# A helical minibinder against a proline-rich loop of a Strongyloidea BTB domain

A loop rich in proline and glycine is an awkward surface to grip. It has few side chains that can form hydrogen bonds, so a partner must work with small nonpolar patches and exposed backbone. Such a loop dominated this site on a potassium channel tetramerisation-type BTB domain-containing protein from Strongyloidea. All structures and outcomes here were computed, and none was measured.

Target sequence: MSHAERRNFEILDEVWRSGGSECFQIIPPGGIGPDGEPMFLRLNIGGQQYMLLVDALLRAEPSGFLAKFVQLTHTARLKVADAYLPAEGSYFFQRSPLAFDAIFQYYATGVIHRPSEVCPAAFLSELDFWLISYQHVGSCCADIVPQKREEEKKKKRWTIQRLTS

Starting binder, 63 residues: MLDDAKWYFEQIEEQISGLFTEEDKKEFEELRKELEKADESTAQKVYKKIYYFQQSVQENAAQ

Modelled complex:
Amino acid sequence: MSHAERRNFEILDEVWRSGGSECFQIIPPGGIGPDGEPMFLRLNIGGQQYMLLVDALLRAEPSGFLAKFVQLTHTARLKVADAYLPAEGSYFFQRSPLAFDAIFQYYATGVIHRPSEVCPAAFLSELDFWLISYQHVGSCCADIVPQKREEEKKKKRWTIQRLTS
Amino acid sequence: MLDDAKWYFEQIEEQISGLFTEEDKKEFEELRKELEKADESTAQKVYKKIYYFQQSVQENAAQ
């Protein structure tokens, strides 16, 4: 658990628990703007630009980091993000774009797949940072999930016990 | 659209009415009257007004 990870989460959590109503904004229904256009959250993750549908953030992972972040006003978001890039209109986080590509795809497809370039521990750390539930990890990648590994250890121990009894 | 505008109006009242100035309160009550008279053909216009009303309240609160 890095210092940077604790800082962003701790600030977000503090704003959500203790912030006054001035820290929050009500997202219009369906994430639809005043002229019927979809609303986006613009991010820069480790140098890579992303545009995420606000509606997808709120529907896919309502307790997630970005679902909570997007409901903050701009001023409150500035306290949480690592930086703001005015020319892009994006909030910068010093996180892995390789891991975030998978998280971006999760918001589009509903399924999490680990990129081969990011080891299981590092990928789970990124999911933890973004407060993304492991339940949507695809079956092809399910062996990285701690609960799955515990189930396999229990099966192996039970099998050995039966053979020796 | 009309149900969406009603929901949005209710959320603003419930969650951020504590930020309203006296002028905001007057404007919000005018929006309530407009919303009560709205139908599906006018719903988008009222929705847009509600959106910009929140923007104004939040900008004033941010100083």

In the starting model, the binder's helix 1 lay against target Glu22, Ile26, Pro28 and Pro29, while helix 3 followed the target loop from Phe24 to Asp35. Each step made one change to the working design, the best so far.

## Step 1: Gln15Leu

With Gln15Leu, binding was predicted to be poorer. Both side chains packed from helix 1 against target Ile26, so the contacts did not explain the loss. Gln15 stayed.

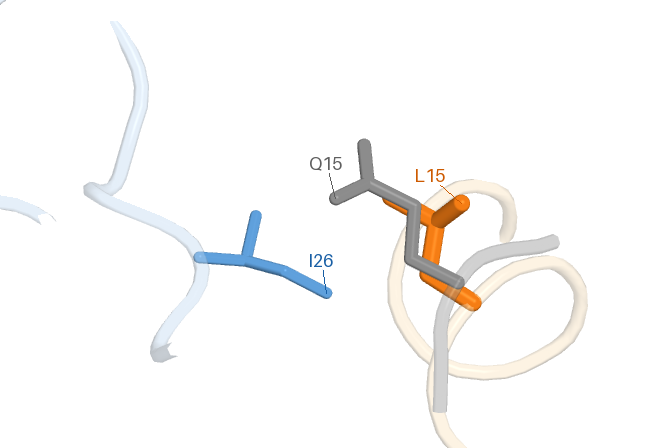
Gln15Leu beside target Ile26, with the old side chain gray, the new one orange and target residues blue. Throughout, dashed lines are the polar contacts of just the one model drawn; some don't hold up in repeat predictions, and the text doesn't count them.

## Step 2: Tyr47Phe

Tyr47Phe gave a likely better binder and was carried forward. In helix 3, tyrosine had packed on target Pro29 and hydrogen-bonded to the backbone of Ile32. Phenylalanine lost that bond and lay against target Pro28 and Pro34, while binder Ile16 lost contact with target Ile26. The hydroxyl may have been a liability among these nonpolar residues.

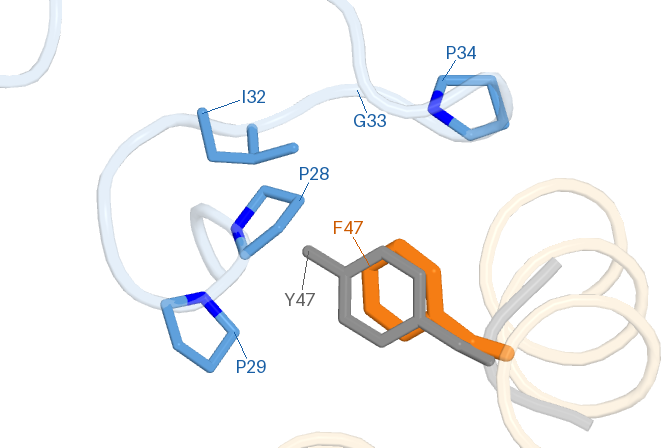
Tyr47Phe with target Pro28, Pro29, Ile32 and Pro34.

## Step 3: Glu14Lys

For Glu14Lys, predicted binding was essentially unaffected. Neither residue at this helix 1 position held a steady target contact, which probably made the charge reversal unimportant. Glu14 was retained.

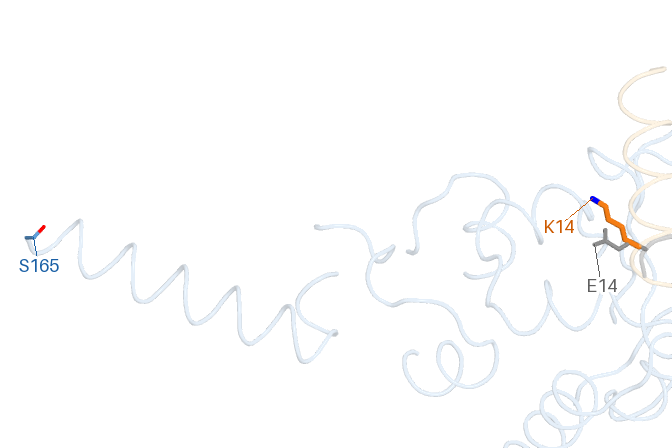
Glu14Lys with target Ser165.

## Step 4: Phe47Ile

As a variant of the working design, Phe47Ile was modelled as about equally effective. Isoleucine lost the ring's packing on target Pro28 and Pro34 and made no steady contact, while binder Ile12 gained one with target Ile26. This suggested that the earlier gain owed more to removing tyrosine than to phenylalanine's packing. Phe47 stayed.

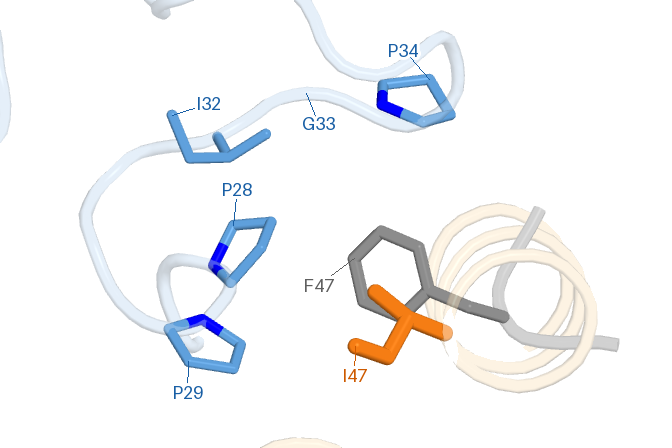
Phe47Ile with target Pro28, Pro29, Ile32 and Pro34.

## Step 5: Gln58Leu

With Gln58Leu, binding was predicted to be better, and this became the working design. Late in helix 3, glutamine had hydrogen-bonded to the backbone of target Phe24 and packed on Thr73. Leucine gave up the bond but packed on both target Gln25 and Thr73, and binder Ile12 gained contact with target Ile26. Covering the nonpolar parts of these side chains may have been worth more than the bond.

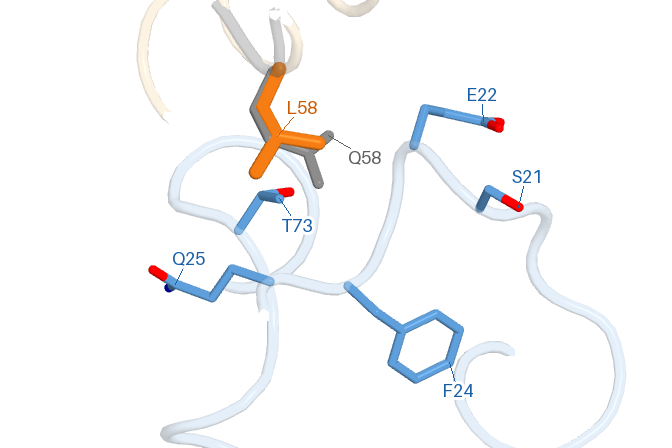
Gln58Leu with target Phe24, Gln25 and Thr73.

## Step 6: Glu13Lys

Glu13Lys was likely on par with the working design and was not adopted. Like its neighbour in helix 1, position 13 made no steady target contact with either charge.

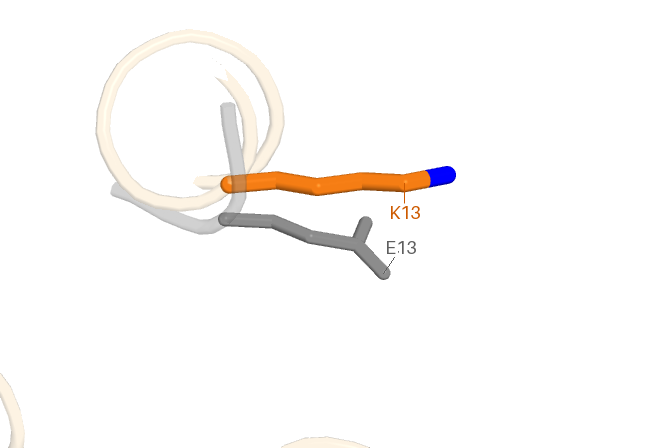
Glu13Lys, with no target residue close enough to be drawn.

## Step 7: Leu19Lys

For Leu19Lys, predicted binding suffered. Leucine, in helix 1, had packed on target Ser21 and Glu22. Lysine kept both contacts and added a salt bridge to Glu22, and binder Ile16 regained target Ile26. The ion pair may not have repaid the cost of drawing a charge partly out of water. Leu19 stayed.

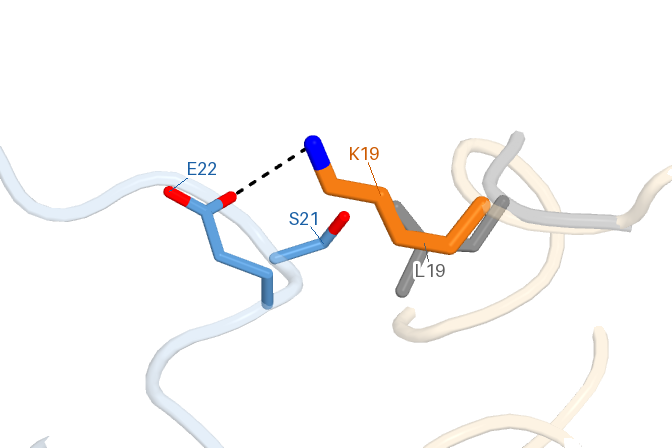
Leu19Lys with target Ser21 and Glu22.

## Step 8: Gln54Ile

The Gln54Ile variant was modelled as a weaker binder and was dropped. From helix 3, glutamine had both packed on target Ile26 and hydrogen-bonded to its backbone, whereas isoleucine could only pack.

The surrounding contacts shifted too. Binder Tyr8 picked up a bond to that backbone, Ile16 replaced Ile12 against target Ile26, Phe47 reached target Pro29, and Leu58 lost target Thr73. Glutamine's bond plausibly helped to hold the loop in register.

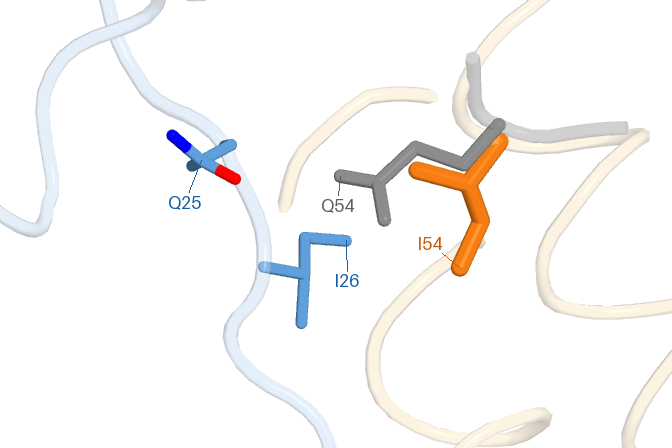
Gln54Ile with target Gln25 and Ile26.

## Step 9: Asp4Asn

With Asp4Asn, binding was expected to be comparable. These similarly shaped side chains both packed on target Pro29 from the start of helix 1, so the charge seemed dispensable. Asp4 was retained.

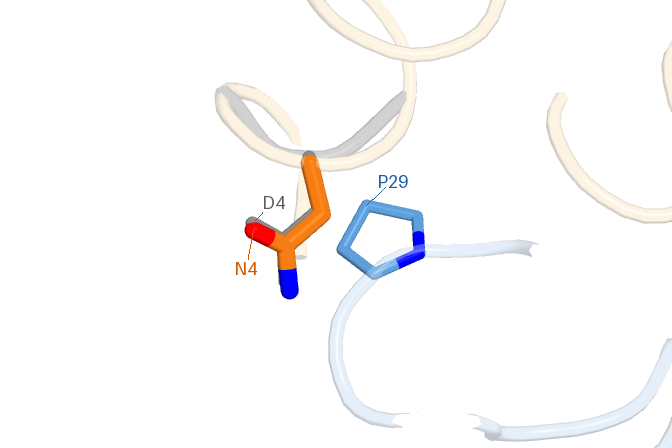
Asp4Asn beside target Pro29.

## Step 10: Ala62Ser

Ala62Ser was likely a match for the working design and was not kept. At the end of helix 3, either residue only grazed target Thr75, and the added hydroxyl found no bonding partner on the target.

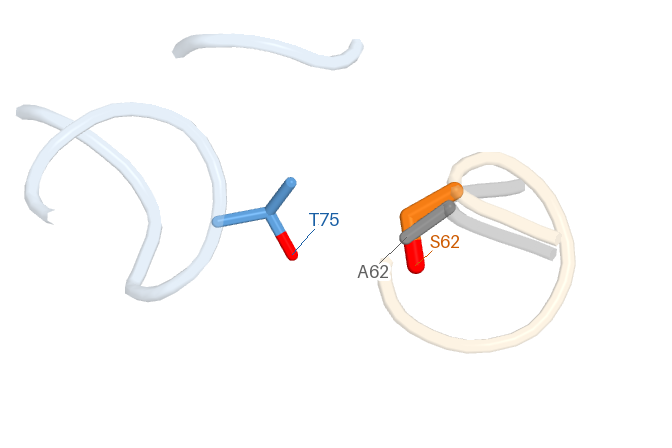
Ala62Ser beside target Thr75.

## Step 11: Leu19Asp

For Leu19Asp, predicted binding suffered badly. Where leucine had simply packed, aspartate hydrogen-bonded to target Ser21 and the backbone of Glu22. It also pressed its negative charge close to that of Glu22, and the repulsion probably outweighed the new bonds. Leu19 stayed.

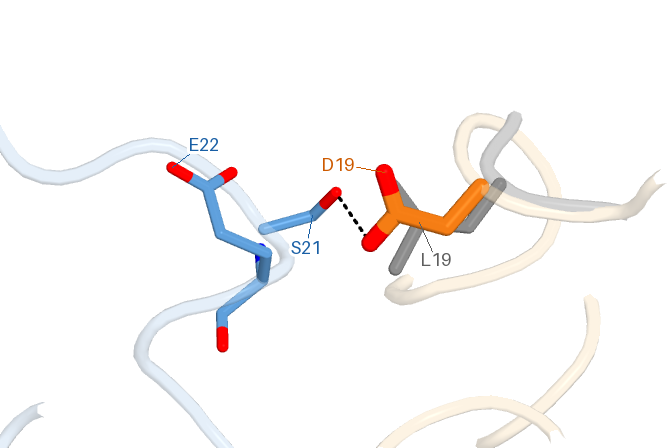
Leu19Asp with target Ser21 and Glu22.

## Step 12: Leu19Arg

As a variant, Leu19Arg was predicted to bind more weakly and was set aside. Arginine preserved the packing on target Ser21 and Glu22 and bonded to the Glu22 backbone, while binder Ile16 again met target Ile26. As with lysine, a long, charged side chain seemed to cost more here than its polar contact returned.

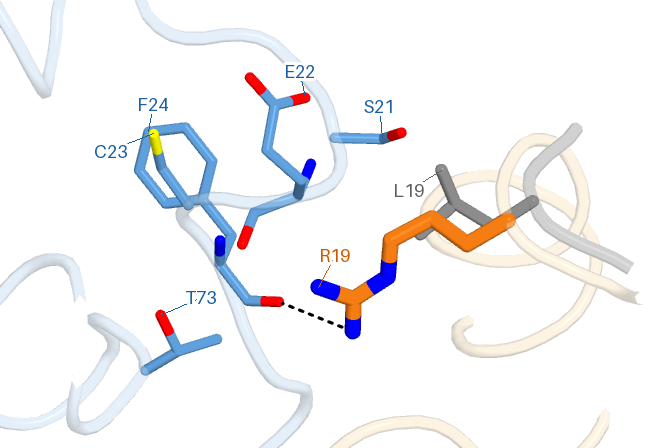
Leu19Arg with target Ser21, Glu22, Phe24 and Thr73.

## Step 13: Tyr51Arg

With Tyr51Arg, binding was predicted to be far poorer. Tyrosine had packed from helix 3 against target Pro28 and Pro34. The variant could not be placed reliably on the target, so its contacts were unknown. Aromatic faces suit proline rings, and a flexible cation was probably a poor substitute. Tyr51 stayed.

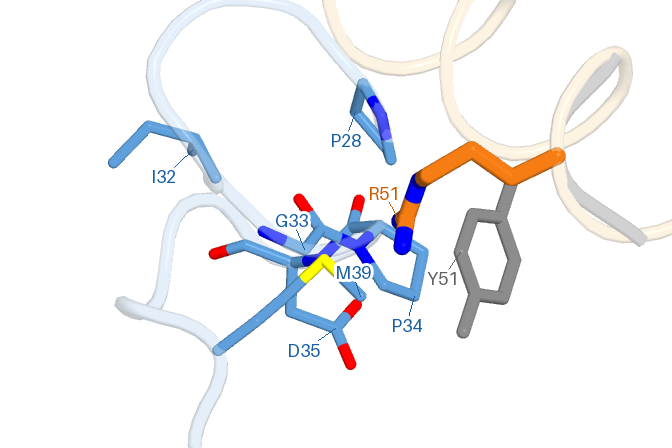
Tyr51Arg, laid onto the earlier design's pose, with target Pro28, Pro34, Asp35 and Met39.

## Step 14: Ala62Gln

Ala62Gln was likely level with the working design. Alanine had only brushed target Thr75, whereas glutamine packed on and hydrogen-bonded to Thr73 and Thr75 and also bonded to the target's Glu22 backbone. At a helix end, such bonds may merely replace those made with water. Ala62 was retained.

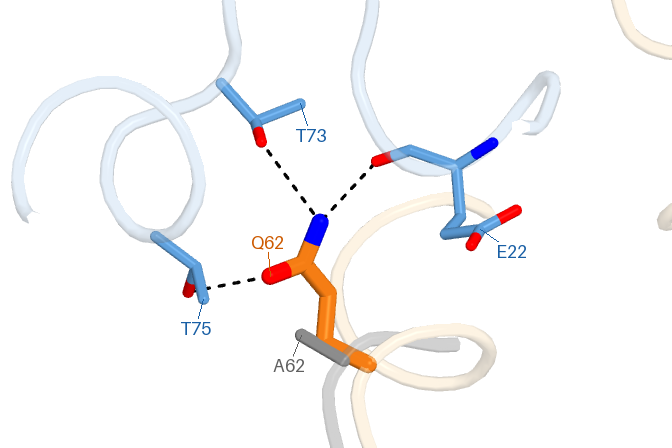
Ala62Gln with target Glu22, Thr73 and Thr75.

## Step 15: Tyr52Phe

For Tyr52Phe, predicted binding hardly moved. Either ring packed from helix 3 on target Pro34, suggesting that the hydroxyl contributed little. Tyr52 stayed.

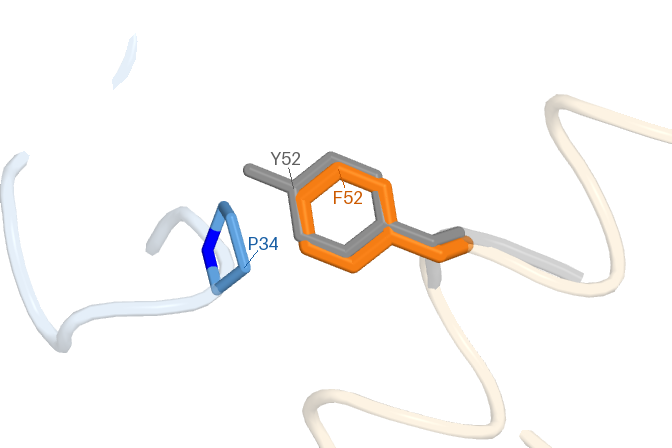
Tyr52Phe beside target Pro34.

## Step 16: Gln11Phe

The Gln11Phe variant was modelled as a far weaker binder and was dropped. Glutamine had packed on target Ile26 among several other helix 1 side chains. With phenylalanine, no dependable binding arrangement emerged. A bulky ring may have overcrowded this cluster, though there were no contacts to confirm it.

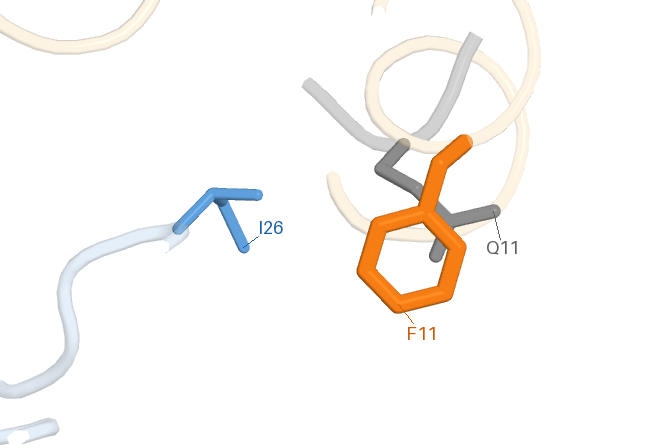
Gln11Phe beside target Ile26.

## Step 17: Lys48Arg

With Lys48Arg, binding was expected to be comparable. Both helix 3 residues packed on target Pro34 and formed a salt bridge with Asp35, so either long cation appeared to serve. Lys48 was retained.

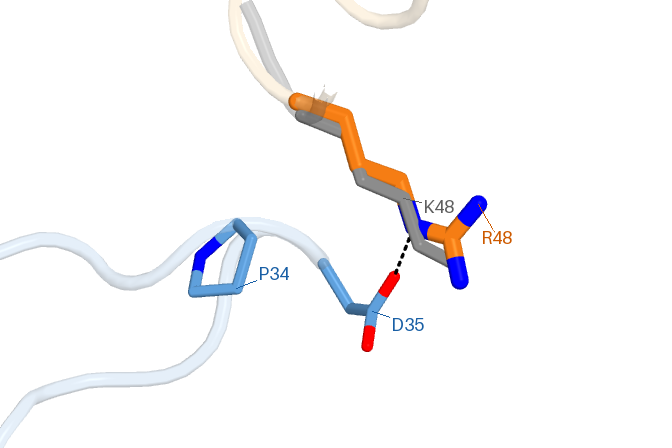
Lys48Arg with target Pro34 and Asp35.

## Step 18: Leu19Ser

Leu19Ser was likely on par with the working design and was not adopted. Serine exchanged leucine's packing for hydrogen bonds to target Ser21 and the Glu22 backbone. Binder Ile16 gained target Ile26, and Phe47 lost target Pro34. Since a small, neutral polar residue was tolerated, charge looked the likelier problem in the other position 19 variants.

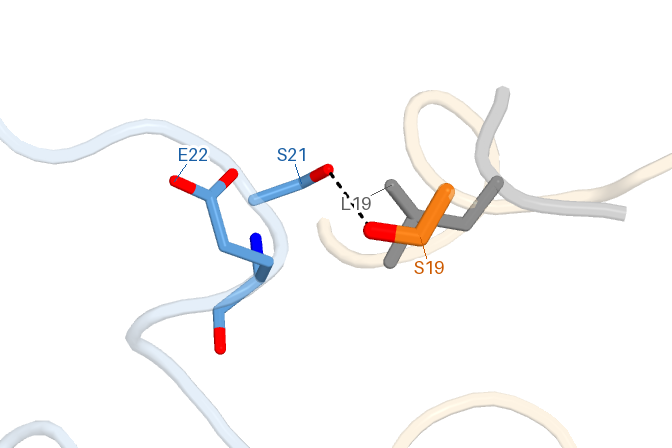
Leu19Ser with target Ser21 and Glu22.

## Step 19: Phe47Ile

For Phe47Ile, now tried with Leu58 present, predicted binding was again about unchanged. Isoleucine gave up the packing on target Pro28 and Pro34 and only skimmed Pro29, which again suggested that this ring was not essential. Phe47 stayed.

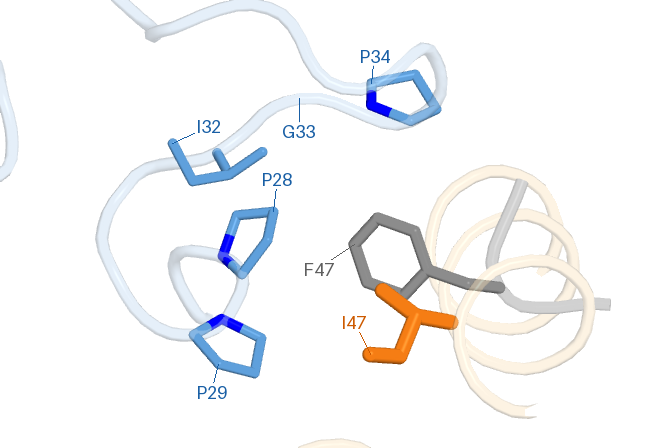
Phe47Ile with target Pro28, Pro29, Ile32 and Pro34.

## The resulting design

The best design carried Tyr47Phe and Gln58Leu. It was predicted to bind far better than the start, with a confidently modelled interface.

Final sequence: MLDDAKWYFEQIEEQISGLFTEEDKKEFEELRKELEKADESTAQKVFKKIYYFQQSVLENAAQ

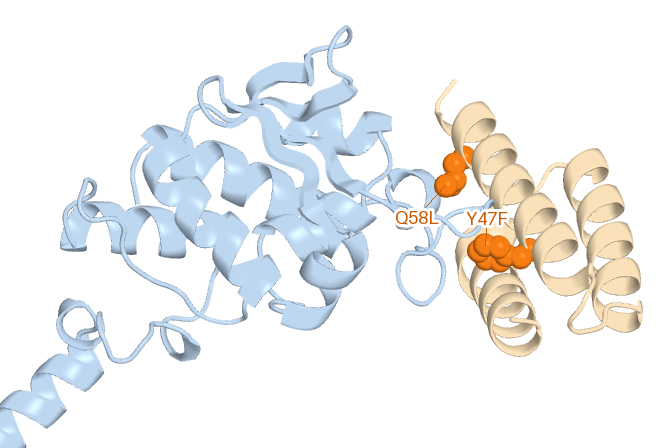
The whole final complex, with the target pale blue, the binder pale orange and the side chains that differ from the start as orange spheres.

## What this target wants from a binder

The predictions favored close packing around target Ile26 and the loop's prolines. Binder Tyr8, Gln11, Ile12, Gln15 and Gln54 surrounded Ile26. Asp4, Trp7 and Tyr8 met Pro29, while Phe47 and Tyr51 lay on Pro28 and Pro34. Gln44 bonded to the Pro34 backbone, although it, Trp7, Tyr8 and Ile12 were never varied.

In the binder, the models preferred tyrosine at 51, glutamine at 11 and 15, and a backbone-bonding glutamine at 54. They favored a nonpolar residue at 47 and leucine at 58. Either aromatic tried served at 52, either cation at 48 opposite target Asp35, and neutral leucine or serine at 19. Positions 4, 13, 14 and 62 tolerated the changes tried.

The predictions argued against charge at binder position 19, especially an acid beside target Glu22, and against arginine at 51. They also disfavored the hydrophobic replacements tried for the glutamines around target Ile26, above all phenylalanine at 11. Extra hydrogen bonds or salt bridges did not by themselves improve predicted binding.